# Antibody mutations at the surface of a DUF2285 protein

The target is a DUF2285 domain-containing protein from the Rhizobium/Agrobacterium group.

Target sequence: MSDKLFSTRDEPLASEDLAVCRRVHEALCKRLDIDRSSEEAHRLGALIIELYRQGVHDETQLCLLAGGKQG

Starting antibody Fv, with heavy (HC) and light (LC) chains each numbered sequentially: VH: EVQLVQSGAEVKKPGASVKVSCKASGYTFGLDAYHWVRQAPGQGLEWIGYIDLLLGDITYARKFQGRVTMTADTSTSTVYMELSSLRSEDTAVYYCARSPFLLGWFPLYWGQGTLVTVSS VL: DVQVTQSPSSLSASVGDRVTITCRSSQSLLNSDGINMLSWYLHKPGKAPQLLIYEASNRASGVPDRFSGSGSGTDFTLTISSLQPEDFATYYCQQVYETPYTFGQGTKVEIK

The two are predicted to dock like this:
């Protein structure tokens, strides 16, 4: 069945783009003491996705830009 | 705060269709997946399918394939589930549940439920 | 499809009791990143389900610390360390390893 090609567990987590964003988010939530299931965590995730869409694909850079002071 | 508000209860005859809405608020729409889950009277929870707005991926449980359609409207931040060719066995409370991208596919926020009654 | 089976189907307990509920999967839920794709929910009549535990052992935001999850692979446990009156509910495990994301049959916890 085509479910395997669109499995949300495997495809989203196995997708290199989303896997990078998820790892960065987990690392930042741990560093900043943010509960991953909180609304604050969701806002941080949106920032990470936005940076990624703007071309920041490196995990270290994503962590610095999303978790550091910016301005 | 994150909220999911579903449309009101529906009474339908066998053979009809029902379309349940689930309006999301409190979080940027389009970065997550929405699951549909139902509970028939006296039964447990049953997963129907999901729509992943970030990836544009839609998957249904085989039991519902051919009868269910899930869609989204970004302008109203609303997801929909339509179930056709209704039978009495489809009488249930239908829930939408939101799985933020960051929690993988674990449904975290749940709507209040929509009772759909199918009777002759 | 991956099946998950809960035990017991129902139980009665007093306020203050330690309660354990088990969930067994027909196959390992451990994904390639080493994460157990198993969640636990609390469901009361007339209310929406509430996520208690995700990734087998992580408490969701706002969930009291009397709830804990453990286990890996195929065998998982939800523990309520000191049952409270508001914990009367039906509890479900769900696998999110692969679609369809199946639920266990539920465990009804009754407060004496």
């Amino acid at each position: 069945m085509s479910d395997k090609l669109f499995s949300t567990r495997d495809e989203p987590l196995a997708s290199e783009d989303l896997a990078v964003c998820r790892r960065v988010h987990e690392a930042l939530c741990k560093r900043l003491d943010i509960d991953r299931s909180s609304e604050e965590a969701h806002r941080l995730g949106a920032l990470i996705i936005e940076l990624y869409r703007q071309g920041v694909h490196d995990e270290t850079q994503l962590c610095l830009l999303a978790g550091g002071k910016q301005g | 705060e994150v909220q999911l508000v579903q449309s009101g209860a529906e009474v339908k005859k066998p053979g009809a269709s029902v379309k349940v809405s689930c309006k999301a608020s409190g979080y940027t729409f389009g970065l997550d997946a929405y699951h549909w889950v139902r509970q028939a009277p006296g039964q447990g929870l049953e997963w129907i399918g999901y729509i992943d707005l970030l990836l544009g991926d839609i998957t249904y449980a085989r039991k519902f394939q051919g009868r269910v359609t899930m869609t989204a409207d970004t302008s109203t931040s609303t997801v929909y589930m339509e179930l056709s060719s209704l039978r009495s066995e489809d009488t249930a409370v239908y829930y939408c549940a939101r799985s933020p991208f960051l929690l993988g596919w674990f449904p975290l926020y749940w709507g209040q439920g929509t009772l759909v009654t199918v009777s002759s | 499809d991956v099946q998950v089976t809960q035990s017991p189907s129902s139980l009665s307990a007093s306020v203050g009791d330690r309660v354990t509920i088990t969930c067994r999967s027909s196959q390992s839920l451990l994904n390639s990143d080493g994460i157990n794709m198993l969640s636990w929910y609390l469901h009361k009549p007339g209310k929406a389900p509430q996520l208690l535990i995700y990734e087998a052992s992580n408490r969701a935001s706002g969930v009291p610390d009397r709830f804990s999850g453990s286990g890996s692979g195929t065998d998982f446990t939800l523990t309520i360390s000191s049952l409270q009156p508001e914990d009367f509910a039906t509890y479900y495990c769900q696998q999110v390893y692969e679609t369809p994301y199946t639920f266990g049959q539920g465990t009804k916890v009754e407060i004496k």

All structures and binding outcomes here come from computation, not measurement.

## The HC CDR2 loop and the light chain

What happens when the starting design takes HC L55D with LC N31E, Y54K and Y101F?

Predicted binding is reduced. Originally, HC L55 rests against target L18, and LC Y54 against target R36 and S37. The mutant has no reliable pose, so its contacts are unknown, though a lysine beside target R36 could plausibly cause charge repulsion.

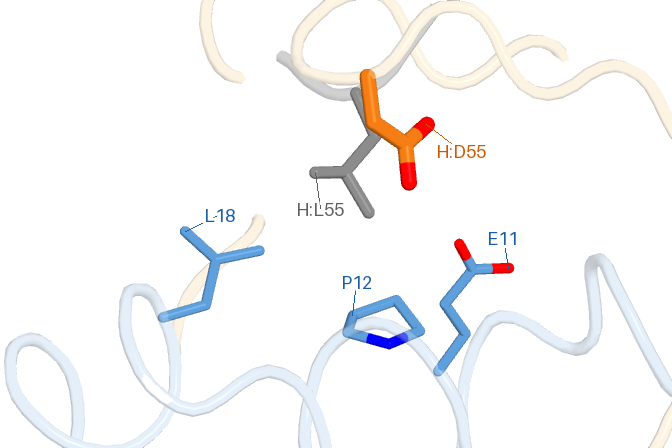
HC L55D, overlaid on the earlier pose near target E11, P12 and L18, with the old side chain gray, the new one orange and target residues blue. Only one of the repeated predictions is pictured each time, with dashes for its possible hydrogen bonds; the text follows the consensus of the predictions, so the two can differ.

How does the starting design respond to HC W105T with LC E55Y, Y97E and Y101S?

The modelled interaction gets weaker. Of the four original residues, only LC E55 has a steady contact, a salt bridge to target R36 that neutral tyrosine cannot make. That loss is a reasonable suspect, but the mutant cannot be placed with confidence.

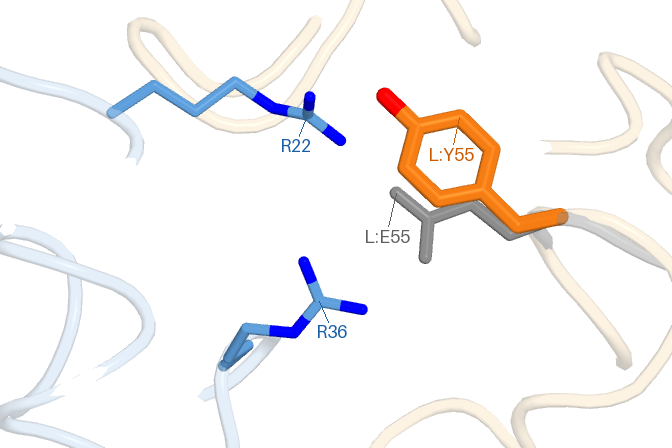
LC E55Y, overlaid on the earlier pose, with target R22 and R36.

What about HC Y50E with LC N31G, Y97W and Y101D?

Predicted binding is essentially unchanged, and the starting design remains the running best. HC E50 gains a salt bridge to target R9, while the LC positions still make no steady contact. The pose shifts, however, costing packing against target L18, R22 and R36, so gain and loss may cancel.

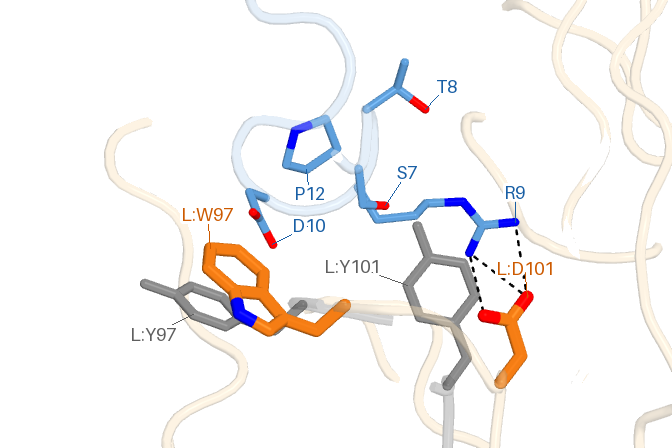
LC Y97W and Y101D with target S7, T8, R9, D10 and P12.

## The heavy-chain loops and the target helices

What does HC L102Y do on its own?

The modelled interaction gets much stronger, and this mutant becomes the running best. Leucine at this CDR3 position contacts target H25 and G45. Tyrosine keeps both, reaches target A41 and H42, and hydrogen-bonds to the H42 backbone. Next door, HC F101 gains packing against target G45 and a backbone hydrogen bond with R22. Glycine leaves room on a helix surface, which the broad ring probably fills while its hydroxyl anchors it.

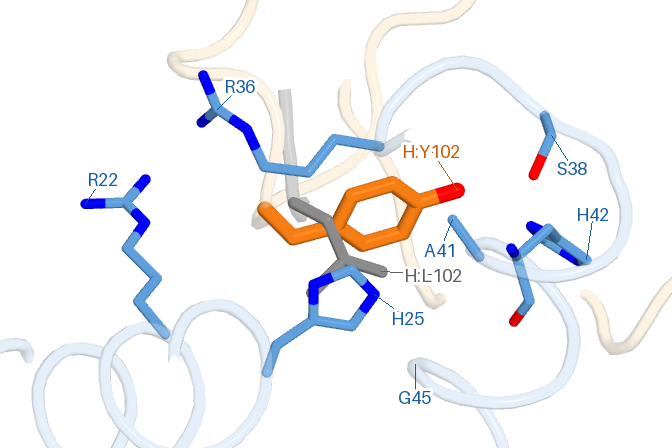
HC L102Y, with the old binder overlaid on the new pose, near target H25, A41, H42 and G45.

From there, what follows from HC T28G, L31V, L55D and Y102F?

Predicted binding is reduced. HC F102 retains the ring's packing but has no hydroxyl to bond with the target H42 backbone. HC V31 keeps target I49 but loses A46, and HC D55 loses target L18. The missing hydrogen bond may matter, although these losses cannot be separated.

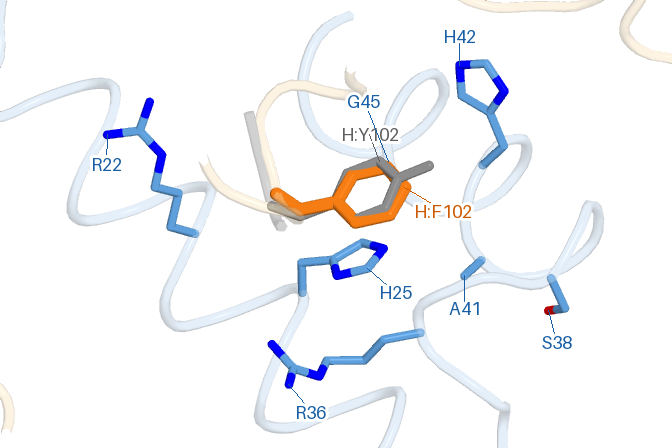
HC Y102F with target H25, A41, H42 and G45.

Suppose the running best instead takes HC Y27R, L53T, L54I and Y102S. What then?

The modelled interaction gets much weaker. No trustworthy pose emerges, but serine is presumably too short to cover target H25, A41, H42 and G45 as HC Y102 does. Other contacts are also at risk: HC Y27 with target H42, and HC L54 with target L13 and I49.

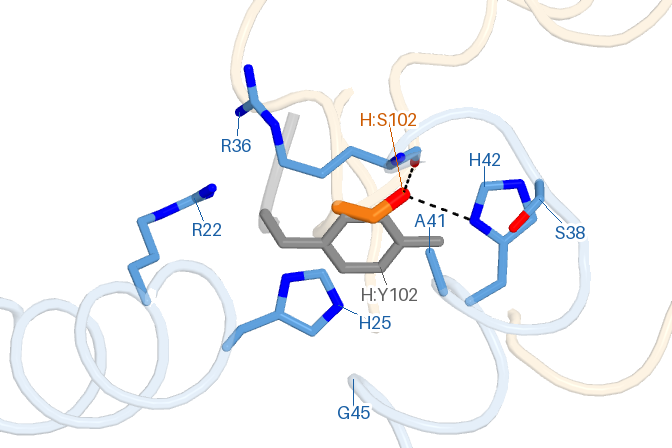
HC Y102S with target H25, A41, H42 and G45.

What is the effect of HC L55T alone?

Predicted binding stays about the same, and the mutation is not kept. Leucine lies against target L18, whereas threonine only grazes it and its surroundings. This CDR2 contact therefore seems to contribute little.

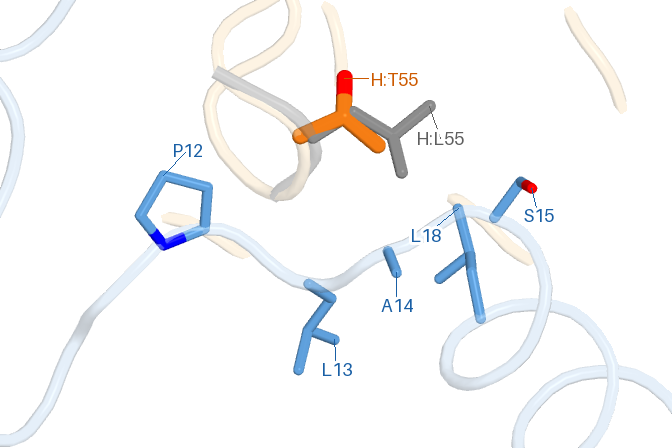
HC L55T with target P12, L13, A14, S15 and L18.

How do HC T28G, L31T and F101W fare together with LC N58D?

Predicted binding is improved, giving a new running best. HC W101 keeps phenylalanine's packing partners, adds target H25 and I48, and trades a hydrogen bond with target R22 for one to the G45 backbone. LC D58 turns a glancing contact with target R36 into a salt bridge. HC T31 holds target I49 but loses A46, while HC D32 gains a hydrogen bond to target H42. No single mutation can be credited.

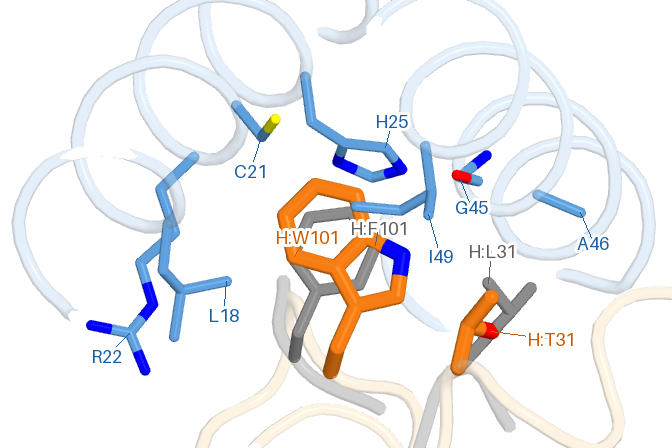
HC F101W and L31T with target L18, C21, R22, H25, G45, A46 and I49.

What if HC L55T and W105P are added, along with the reversions HC W101F and LC D58N?

The modelled interaction gets stronger, and all four mutations are carried forward. The contacts do not explain why. HC F101 returns to its smaller footprint, LC N58 gives up the salt bridge, and HC T55 loosens its contact with target L18. HC position 105 has no steady contact before or after, and HC Y109 replaces HC P100 against target H42. Proline might stiffen CDR3 usefully, but that is conjecture.

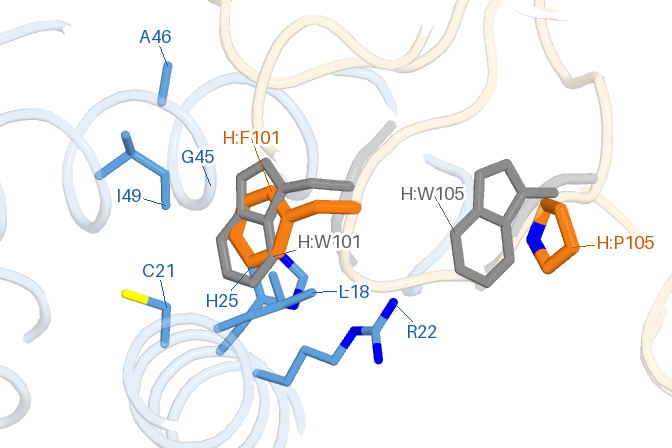
HC W101F and W105P with target L18, C21, R22, H25, G45 and I49.

Where does HC T55M take this design?

Predicted binding hardly changes, so threonine stays. Methionine nestles against target S15 and L18, where threonine makes only faint contacts. Since neither removing nor restoring packing here has much effect, the position appears tolerant of these uncharged side chains.

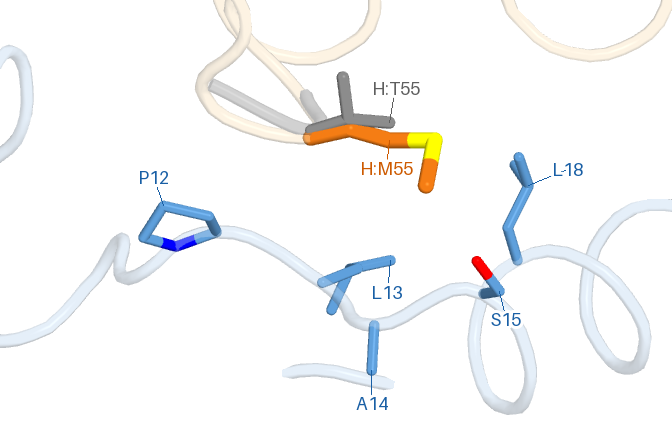
HC T55M with target P12, L13, A14, S15 and L18.

## The rim around target R36 and H42

What comes of HC D32E and R98T with LC E55Y and R59D?

The modelled interaction gets weaker. HC E32 preserves the hydrogen bond to target H42, but LC Y55 loses the salt bridge to target R36, and HC V2 loses packing against target E39. Both mutants containing LC E55Y fare worse, which suggests, without isolating it, that the charge pair matters.

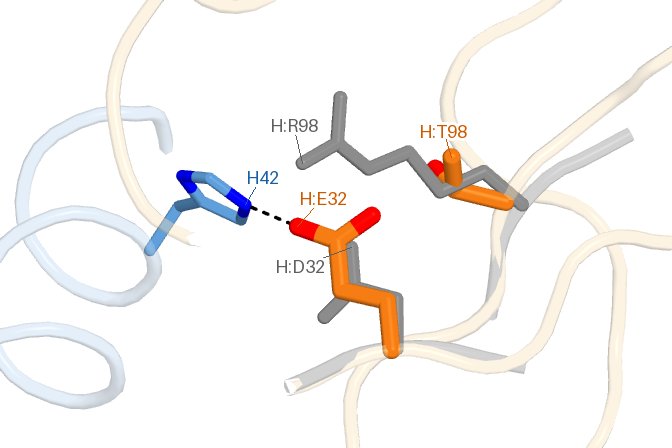
HC D32E and R98T with target H42.

And HC Y27W, D32H and R98H with LC Y54W?

Predicted binding is reduced. HC W27 loses tyrosine's backbone hydrogen bond with target H42 and its packing against R43. HC H32 also gives up a bond to target H42, while LC W54 contacts target R36 in place of S37. The two lost hydrogen bonds offer a plausible explanation.

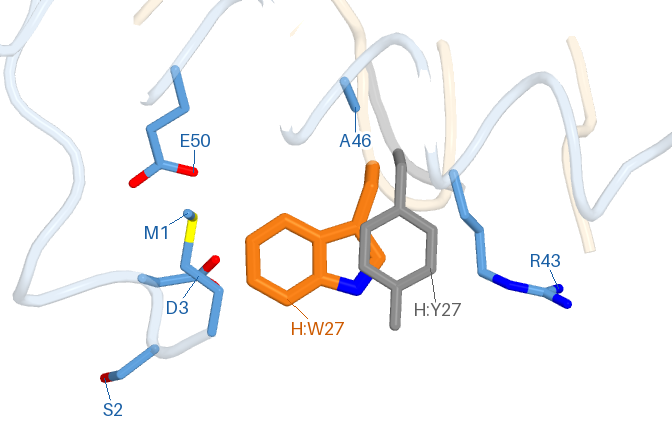
HC Y27W with target M1, S2, D3, R43, A46 and E50.

## HC CDR3 and its neighbours

How does the running best respond to HC Y102M, L103W and Y109R with LC Y54F?

Predicted binding is sharply reduced. HC M102 still contacts target H25, H42 and G45, but loses A41 and the backbone hydrogen bond. LC F54 only brushes target S37, and HC F101 loses target L18. A new salt bridge from HC R109 to target E39 and added packing of HC W103 against target S37 apparently fail to compensate.

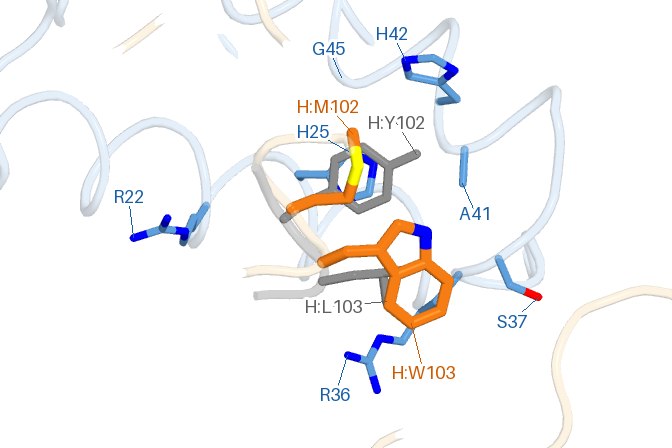
HC Y102M and L103W with target H25, R36, S37, A41, H42 and G45.

What do HC G28M, I58W, R98H and F101G do together?

They make the modelled interaction far weaker. Of the replaced residues, only HC F101 has extensive contacts, spanning target L18, C21, R22, G45 and I49. Glycine would leave that surface uncovered and make the loop more flexible. This is a likely cause, though there is no dependable pose to check.

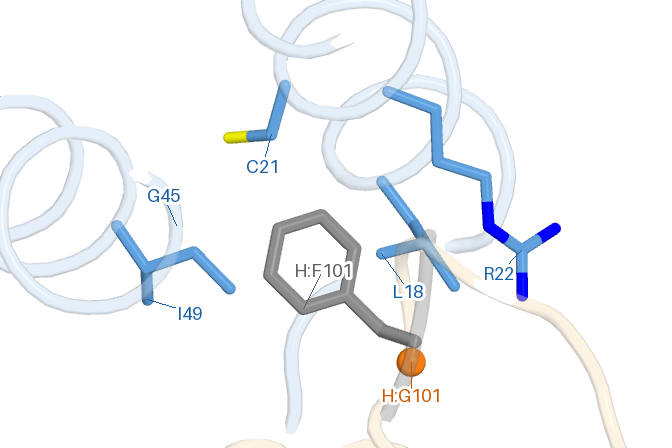
HC F101G with target L18, C21, R22, G45 and I49.

What results from HC D32F and Y102S with LC R59V and A60W?

Predicted binding is greatly reduced. HC S102 loses all of tyrosine's contacts and merely grazes target R22, while HC F32 cannot keep the hydrogen bond to target H42. The pose shifts, and HC V2 parts from target E39 and H42. LC W60 gains packing against target S37 and H42, seemingly too little in return.

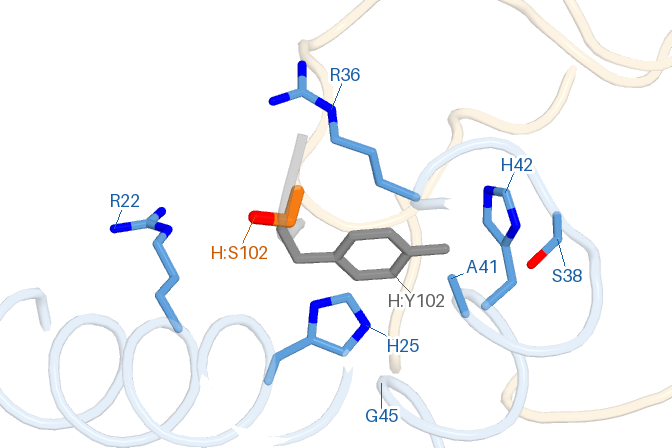
HC Y102S with target R22, H25, A41, H42 and G45.

## The interface as a whole

The best design overall carries HC T28G, L31T, L55T, L102Y and W105P, with the starting LC. Its predicted binding is much improved over the start, and its interface is modelled with confidence.

Its sequence: VH: EVQLVQSGAEVKKPGASVKVSCKASGYGFGTDAYHWVRQAPGQGLEWIGYIDLLTGDITYARKFQGRVTMTADTSTSTVYMELSSLRSEDTAVYYCARSPFYLGPFPLYWGQGTLVTVSS VL: DVQVTQSPSSLSASVGDRVTITCRSSQSLLNSDGINMLSWYLHKPGKAPQLLIYEASNRASGVPDRFSGSGSGTDFTLTISSLQPEDFATYYCQQVYETPYTFGQGTKVEIK

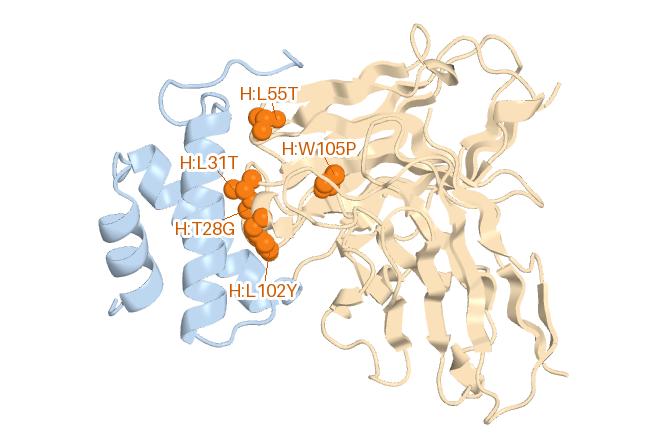
The final complex, with the target pale blue, the binder pale orange and side chains that differ from the start as orange spheres.

The predictions favor two adjacent aromatic residues in HC CDR3 lying against the target helices. Tyrosine at HC 102 has the clearest support: its ring covers target H25, A41, H42 and G45, and its hydroxyl bonds to the H42 backbone. At HC 101, phenylalanine or tryptophan covers the patch around target L18, C21 and I49.

Around this core, the favored design pairs acidic LC E55 with target R36 and hydrogen-bonds HC Y27 and D32 to target H42. It also sets hydrophobic HC L54 against target L13 and I49, and LC Y54 and S61 against target S37. HC 55 accepts leucine, threonine or methionine.

The predictions argue against shrinking HC 101 or 102 to a tiny residue, removing the ring or hydroxyl of HC Y102, or giving up the polar contacts to target R36 and H42, even in exchange for new contacts elsewhere. Most of these cautions rest on mutants with several mutations, so they are less certain than the preference for tyrosine over leucine at HC 102.